Student: The target is an HPr-rel-A system PqqD family peptide chaperone from a Chloroflexota bacterium.

Target sequence: MDVARDRPKGREDISEELIDQDLFLYDEGTGAVHQLNSGAAMVWLLCDGAKDVAAIVEEILQSSTAEPEQVLTDVQNALQMFDELGLLANE

Starting antibody Fv, numbered sequentially along the heavy (H:) and light (L:) chains: VH: QVQLVQSGAEVKKPGASVKVSCKASGYTFTSGQMNWVRQATGQGLEWMGGMIIFLEFPGYAQKFQGRVTMTTNTAISTAYMELSSLRSEDTAVYYCVREPLPLRRNRGYNALEPWGQGTLVTVSS VL: QSVLTQPPSASGTPGQRVTISCSGSSSNIGVYAVSWYQQLPGTAPKLLIYSNNKRPSGVPDRFSGSKSGTSASLAIGGLQSEDEADYYCAAKDRSLSTKVVFGGGTRLTVL

Here is the predicted structure of the unmutated complex.
Amino acid sequence: MDVARDRPKGREDISEELIDQDLFLYDEGTGAVHQLNSGAAMVWLLCDGAKDVAAIVEEILQSSTAEPEQVLTDVQNALQMFDELGLLANE
Amino acid sequence: QVQLVQSGAEVKKPGASVKVSCKASGYTFTSGQMNWVRQATGQGLEWMGGMIIFLEFPGYAQKFQGRVTMTTNTAISTAYMELSSLRSEDTAVYYCVREPLPLRRNRGYNALEPWGQGTLVTVSS
Amino acid sequence: QSVLTQPPSASGTPGQRVTISCSGSSSNIGVYAVSWYQQLPGTAPKLLIYSNNKRPSGVPDRFSGSKSGTSASLAIGGLQSEDEADYYCAAKDRSLSTKVVFGGGTRLTVL
């Protein structure tokens, strides 16, 4: 499946609210609410349209002791979830 | 009132470490990024790193990677910056400064405020 | 070596208009908003302009900002002696999500 876009970017019409260290995303078009844990929230904030998957992984690794393979898997899973939920901008 | 209050001046010898604290009040501590910026006498502002607090996610300038550690204690709304293996060229005023979270609605709002009062660290033999 | 390029100095006479340039790249000013800071001697920097051209409460309207492409400009109209200070531009940079880049600073002298 097309898990990762070249440079994933979160939709600009998604509203964000921080509650108890969880980031909540609100899709104003559908009314859907998505709760992100801190790992998924980190990936979401890095989805700025300027970084490919490798750059996102590299940034997380600079501040993490996690294994590179695990970080790659977690980033890919988060991106697939965002794509399946329709949270990423088309490009 | 929103403010950042830093720990007092330090005098250190080369090779030592320094840990500067920055206590926040008047806003929700976890709602922002805390940056550390230093300024040597007569020089410009130099970004050292920042911490997205609710994620405990730091990022460091490459120049300081391996020598700087940024941490927080959210129970007391305090950020810390520790710089190790000090050299004379590390003599500077060290500032903490708040930045809004990099959320979609904040993309155009990029204010660095408030600034701490600064902490002079002098490294001399 | 600053990531953003500013002239190291600027000057003007009281009542005149002065501008301070800030040159960046597609990785910072080209994609992110610019902010400006005033630093009086012996004090912490103070926010002057954010979001390219907006003033926080308490900053006089003779201070204005603009951005075009990868460059930004701070204008100070009606120059006053208390405007003598160092001025810095800043922006985010896409190389690291936490990263802030500064200009080298411009020392403004009021003649």

Tutor: Every structure and binding outcome here is a computed prediction, and none is an experimental measurement.

Student: What does the first trial, H:Arg104Lys in CDR-H3, do?

Tutor: It leaves predicted binding about the same, so the starting design remains the running best. Like arginine, lysine packs against target Glu12 and Glu16, with a backbone hydrogen bond and a salt bridge to Glu16. Either long, positive side chain seems to suit this acidic patch. Elsewhere, L:Arg94 loses contact with target Ala50.

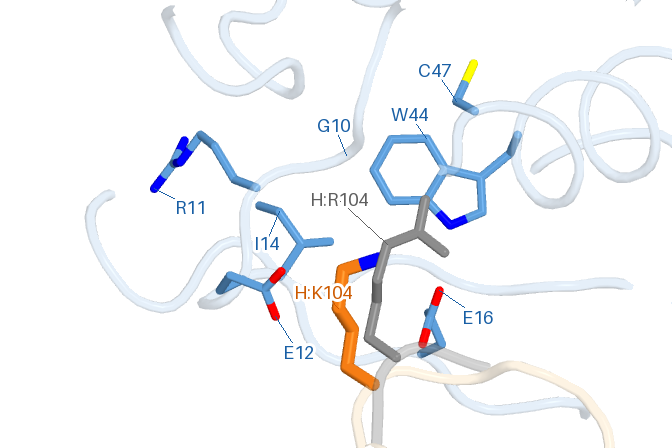
H:Arg104Lys, with the old side chain gray, the new one orange and target residues, including Glu12, Glu16 and Trp44, blue. These views use one predicted model apiece and draw its polar contacts as dashes; only those that persist from model to model count as bonds in the text.

Student: What about H:Pro58Tyr in CDR-H2?

Tutor: The calculation favors it, and it becomes the running best. Both residues rest against target Ser63 and hydrogen-bond to it through their backbone, so the contacts don't explain the gain. Releasing proline's constraint on the loop may help, but that is an inference.

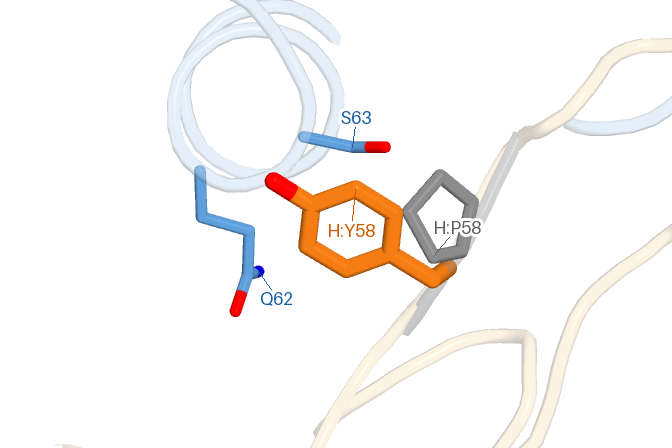
H:Pro58Tyr with target Gln62 and Ser63.

Student: With H:Tyr58 carried forward, how does H:Ser31Trp in CDR-H1 fare?

Tutor: It is a poorer predicted binder. Serine only grazes target Leu18, whereas tryptophan packs against it, and L:Arg94 again leaves target Ala50. Covering a leucine looks attractive, but the bulky ring may be hard to accommodate beside H:Phe54, which already touches Leu18.

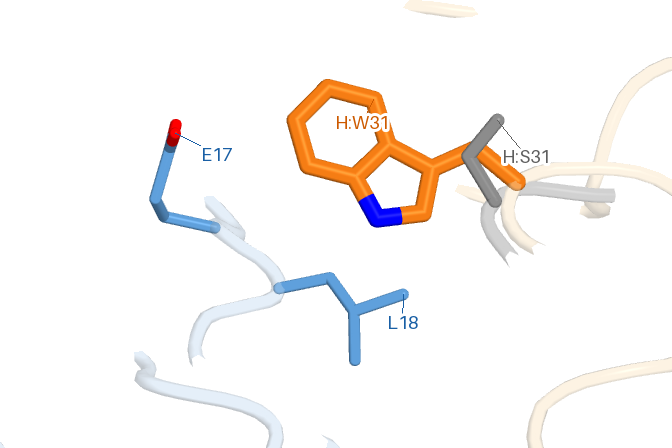
H:Ser31Trp with target Glu17 and Leu18.

Student: And H:Leu55Tyr, in CDR-H2?

Tutor: That is strongly disfavored by the calculation. Leucine sits against target Ser38 and Met42, and tyrosine extends to Ala41 and Leu45 as well. Meanwhile H:Phe54 loses target Leu45 and picks up Asp20. The larger, polar-tipped ring probably crowds its neighbor on this mostly hydrophobic helix face.

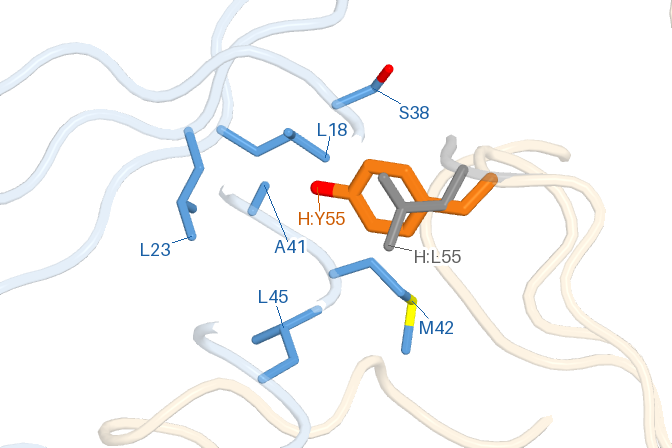
H:Leu55Tyr with target Ser38, Ala41, Met42 and Leu45.

Student: What happens with L:Arg94Trp in CDR-L3?

Tutor: Predicted binding hardly moves, and the running best stands. Arginine packs on target Ala50 but lies near the like charge of target Arg7. Tryptophan keeps the packing, removes that charge pairing and adds a backbone hydrogen bond to target Lys51, all without a net benefit.

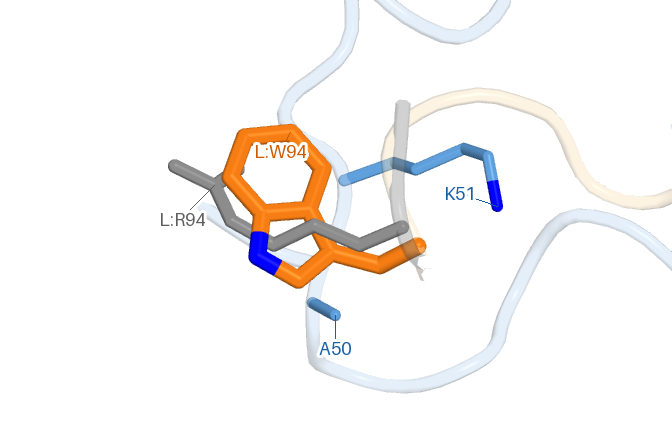
L:Arg94Trp with target Ala50 and Lys51.

Student: How about H:Arg104His?

Tutor: The calculation disfavors it. In the running best, arginine packs against target Glu12 and makes a backbone hydrogen bond to Glu16. Histidine holds no consistent contact, and H:Phe57 also loses target Ile60. Shorter and mostly uncharged, histidine probably lacks the reach and charge that lysine preserves.

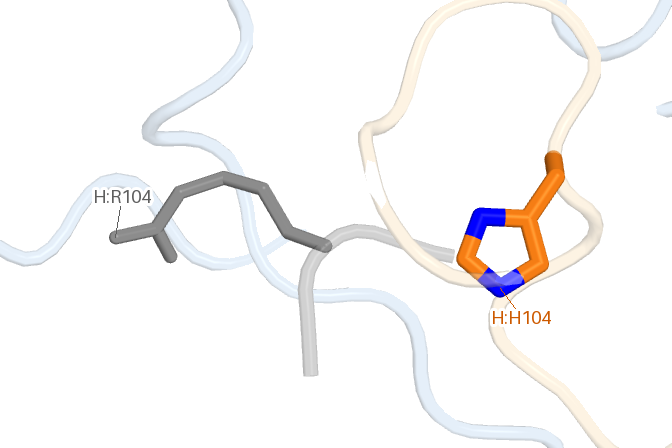
H:Arg104His, with the old binder overlaid on the new pose and no target residue near enough to draw.

Student: What does L:Tyr32Phe do in CDR-L1?

Tutor: The calculation is indifferent, so it isn't carried forward. Removing the hydroxyl removes a hydrogen bond to target Asp48, and phenylalanine finds no stable partner. Elsewhere, H:Tyr58 gains a backbone hydrogen bond to target Gln62. The Asp48 bond may matter little, or the gain may offset it.

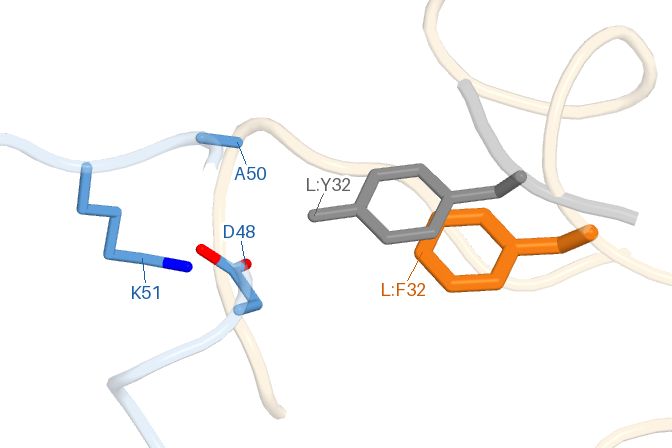
L:Tyr32Phe with target Asp48, Ala50 and Lys51.

Student: And L:Leu96Gln in CDR-L3?

Tutor: It comes out about level with the running best, which stays. Leucine packs against target Glu59, while glutamine merely brushes Glu59 and Gln62. Hydrophobic packing against this charged residue apparently contributes little.

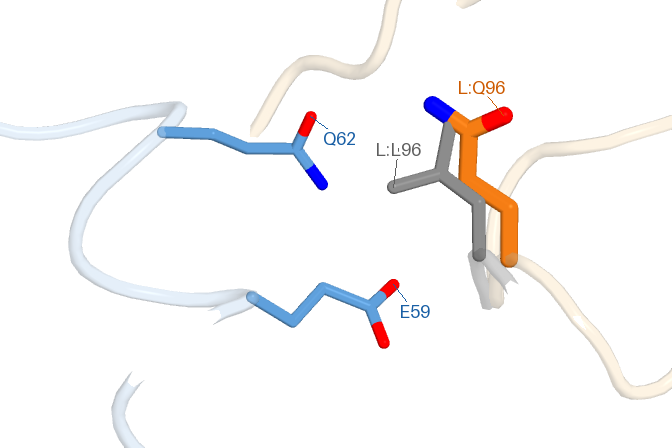
L:Leu96Gln with target Glu59 and Gln62.

Student: How does H:Phe54Leu in CDR-H2 turn out?

Tutor: It gives a poorer predicted binder. Phenylalanine covers target Leu18, Ala41 and Leu45. Leucine keeps Leu18 but trades the others for Asp20 and Gln21, with a backbone hydrogen bond to Gln21. H:Leu55 loses target Met42 and joins H:Leu101 in gaining Leu18, while H:Tyr58 bonds to the backbone of target Gln62. The loop's hydrophobic tip seems to slide off the helix, which may be the cost.

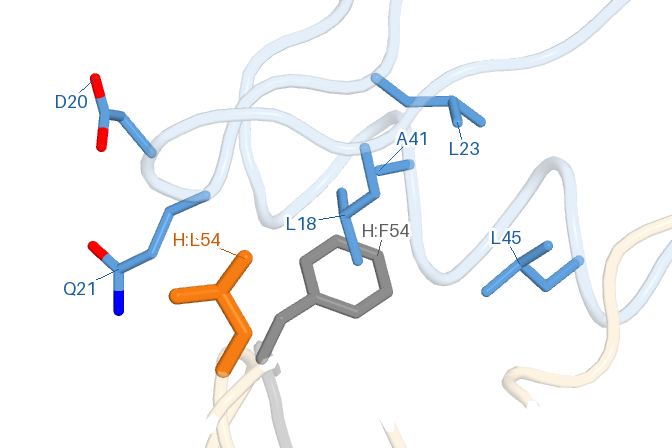
H:Phe54Leu with target Leu18, Asp20, Gln21, Ala41 and Leu45.

Student: What about H:Phe54Pro?

Tutor: Predicted binding is essentially unchanged, and phenylalanine stays. Proline retains only target Leu18, but H:Ile52 now packs on target Met42 and H:Tyr58 gains a backbone hydrogen bond to target Gln62. So losing the aromatic ring cannot alone explain the leucine result. The difference may be that proline leaves Met42 well covered.

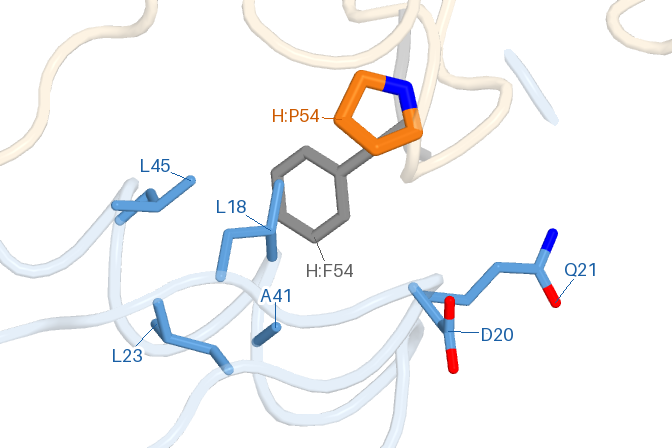
H:Phe54Pro with target Leu18, Ala41 and Leu45.

Student: What comes of H:Pro102Val in CDR-H3?

Tutor: It is disfavored by the calculation. Proline scarcely touches target Glu16 and valine has no lasting contact, but H:Arg104 loses its backbone hydrogen bond to Glu16. The proline probably works indirectly, shaping the loop so that this bond can form.

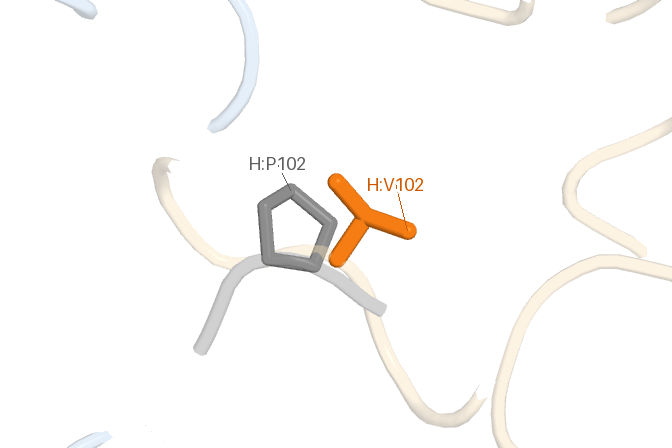
H:Pro102Val, with no target residue near enough to draw.

Student: And L:Leu96Ile?

Tutor: The prediction is much the same, so the running best holds. Isoleucine only skims target Glu59, where leucine packs, and neighboring L:Ser97 gains a hydrogen bond to target Lys51. Together with glutamine, this suggests a tolerant position.

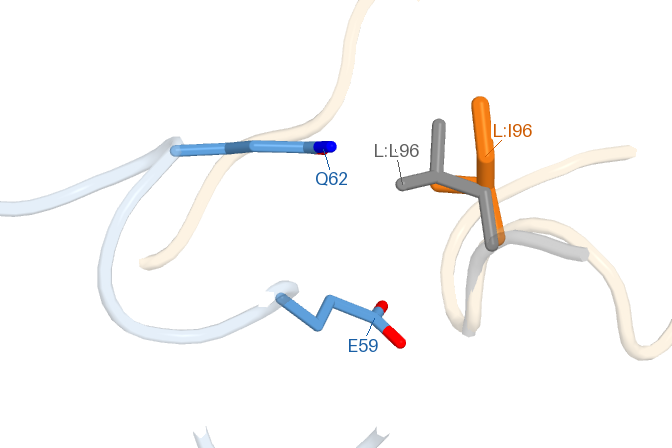
L:Leu96Ile with target Glu59 and Gln62.

Student: How does H:Phe57Tyr in CDR-H2 compare?

Tutor: It is a poorer predicted binder. Phenylalanine nestles among target Met42, Leu46, Glu59, Ile60 and Ser63. Tyrosine hydrogen-bonds to Gln62 and to both the backbone and side chain of Glu59, but loses Leu46 and Ile60. Satisfying the hydroxyl appears to draw the ring away from hydrophobic partners that are worth more than the new bonds.

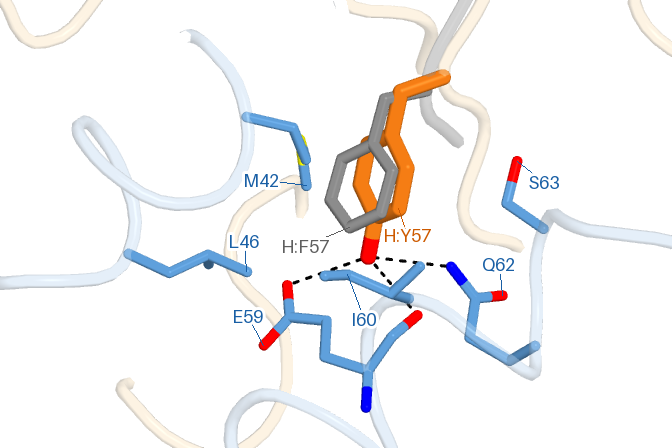
H:Phe57Tyr with target Met42, Leu46, Glu59, Ile60, Gln62 and Ser63.

Student: What about L:Ser97Met in CDR-L3?

Tutor: This is a better predicted binder and becomes the running best. Serine hydrogen-bonds to target Glu59 through both its backbone and its side chain. Methionine keeps the backbone bond, gives up the other and reaches target Leu45 and Leu46. Its flexible, nonpolar chain likely helps by burying hydrophobic surface that serine is too short to cover.

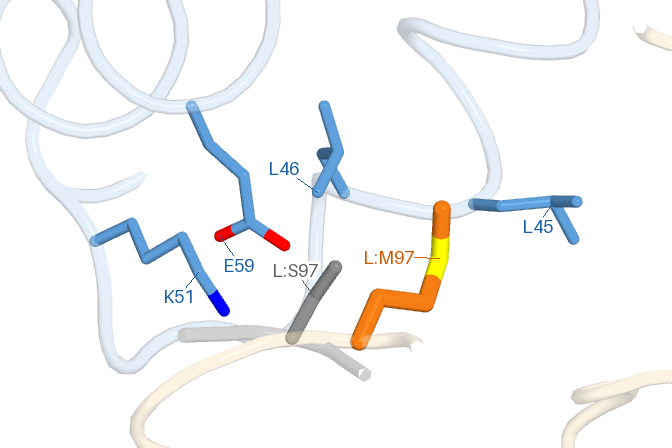
L:Ser97Met with target Leu45, Leu46, Lys51 and Glu59.

Student: With H:Tyr58 and L:Met97 in place, what does H:Arg104Phe do?

Tutor: The calculation disfavors it. Arginine here hydrogen-bonds to the backbone of target Gly10 and Arg11, and through its own backbone to Glu16. Phenylalanine loses these bonds and packs on target Gly10 and Trp44, while H:Arg105 loses its salt bridge to target Glu17. H:Phe54 gains target Gln21 and L:Arg94 a backbone bond to target Lys51, but these apparently cannot replace the polar network.

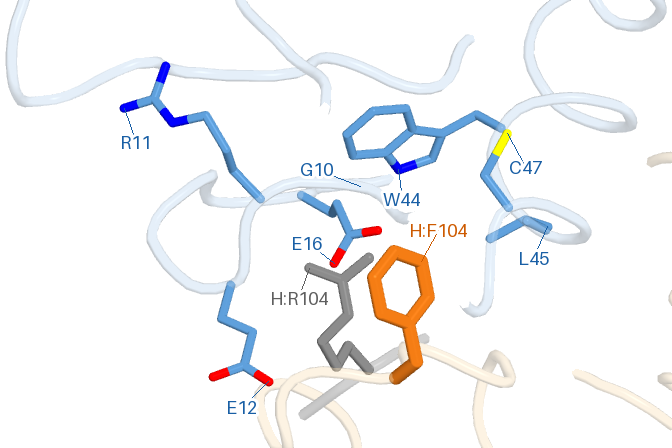
H:Arg104Phe with target Gly10, Arg11, Glu12, Glu16 and Trp44.

Student: And H:Phe57Ile?

Tutor: It is a far poorer predicted binder. Isoleucine keeps target Met42 and Ser63 but loses Glu59 and Ile60, and H:Tyr58 loses its backbone hydrogen bond to Ser63. Hydrophobicity alone seems insufficient, as the short, branched side chain cannot span the site like a flat ring. Tyrosine also loses Ile60, which hints that reaching it matters.

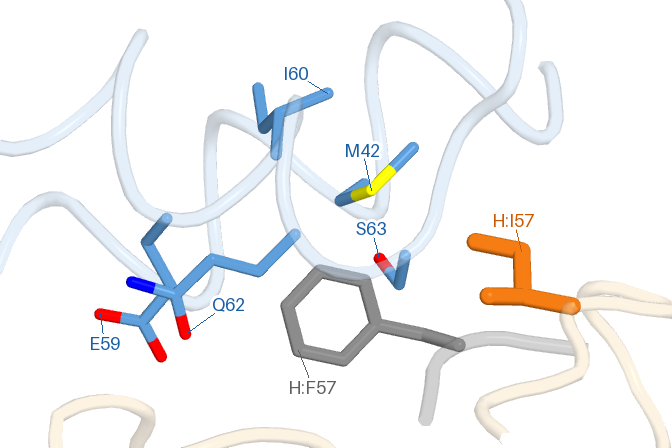
H:Phe57Ile with target Met42, Glu59, Ile60 and Ser63.

Student: What happens with H:Arg105Lys in CDR-H3?

Tutor: The calculation shows no real preference, and arginine stays. Both residues form a salt bridge with target Glu17, so either positive group appears to serve.

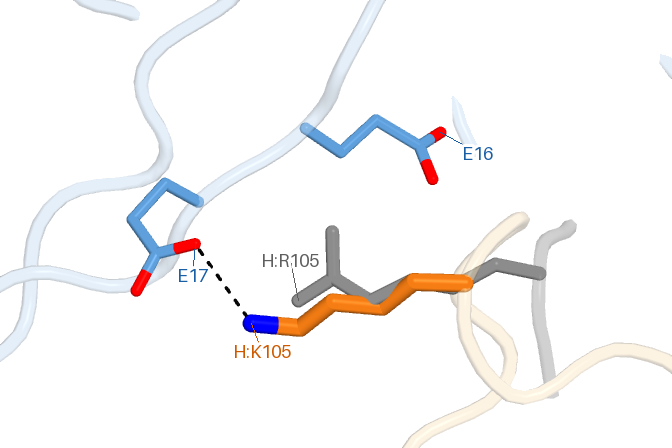
H:Arg105Lys with target Glu16 and Glu17.

Student: How about L:Ser95Thr in CDR-L3?

Tutor: Predicted binding stays about level, and the substitution isn't kept. Serine and threonine both lie at the fringe of target Glu59, so the extra methyl group has little to act on.

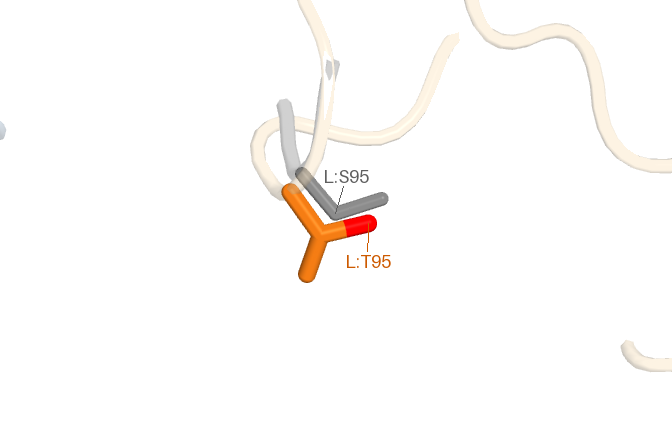
L:Ser95Thr, with no target residue near enough to draw.

Student: Which design is best overall?

Tutor: The one carrying H:Pro58Tyr and L:Ser97Met. It is a far better predicted binder than the start, and its interface is modelled with confidence.

Final sequence: VH: QVQLVQSGAEVKKPGASVKVSCKASGYTFTSGQMNWVRQATGQGLEWMGGMIIFLEFYGYAQKFQGRVTMTTNTAISTAYMELSSLRSEDTAVYYCVREPLPLRRNRGYNALEPWGQGTLVTVSS VL: QSVLTQPPSASGTPGQRVTISCSGSSSNIGVYAVSWYQQLPGTAPKLLIYSNNKRPSGVPDRFSGSKSGTSASLAIGGLQSEDEADYYCAAKDRSLMTKVVFGGGTRLTVL

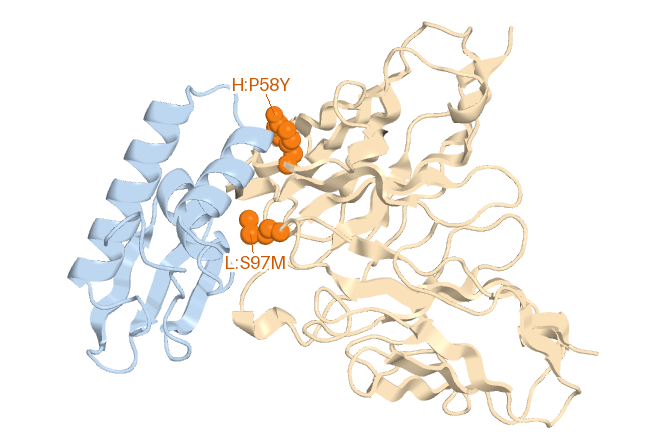
The whole final complex, with the target pale blue, the binder pale orange and the side chains of H:Pro58Tyr and L:Ser97Met as orange spheres.

Student: So what does this target want from a binder?

Tutor: The predictions favor well-fitted nonpolar side chains on its helices. That means phenylalanine at H:57 against target Met42 and Ile60, leucine at H:55 against Ser38 and Met42, and methionine at L:97 reaching Leu45 and Leu46 while its backbone bonds to Glu59. Tyrosine is preferred to proline at H:58, beside target Ser63. H:54, on target Leu18, accepts phenylalanine or proline but does less well with leucine.

On the acidic stretch around target Glu12, Glu16 and Glu17, they favor long, positive side chains at H:104, with proline at H:102 probably setting the loop's shape. Arginine and lysine do about equally well there and at H:105. L:32 and L:94 through L:96 tolerate the substitutions tried, without gain.

Above all, the predictions argue against tyrosine at H:55 and isoleucine at H:57. They also disfavor tyrosine at H:57, tryptophan at H:31, valine at H:102, and histidine or phenylalanine at H:104. Extra contacts or hydrogen bonds seem not to pay when they displace the hydrophobic packing or polar network already in place.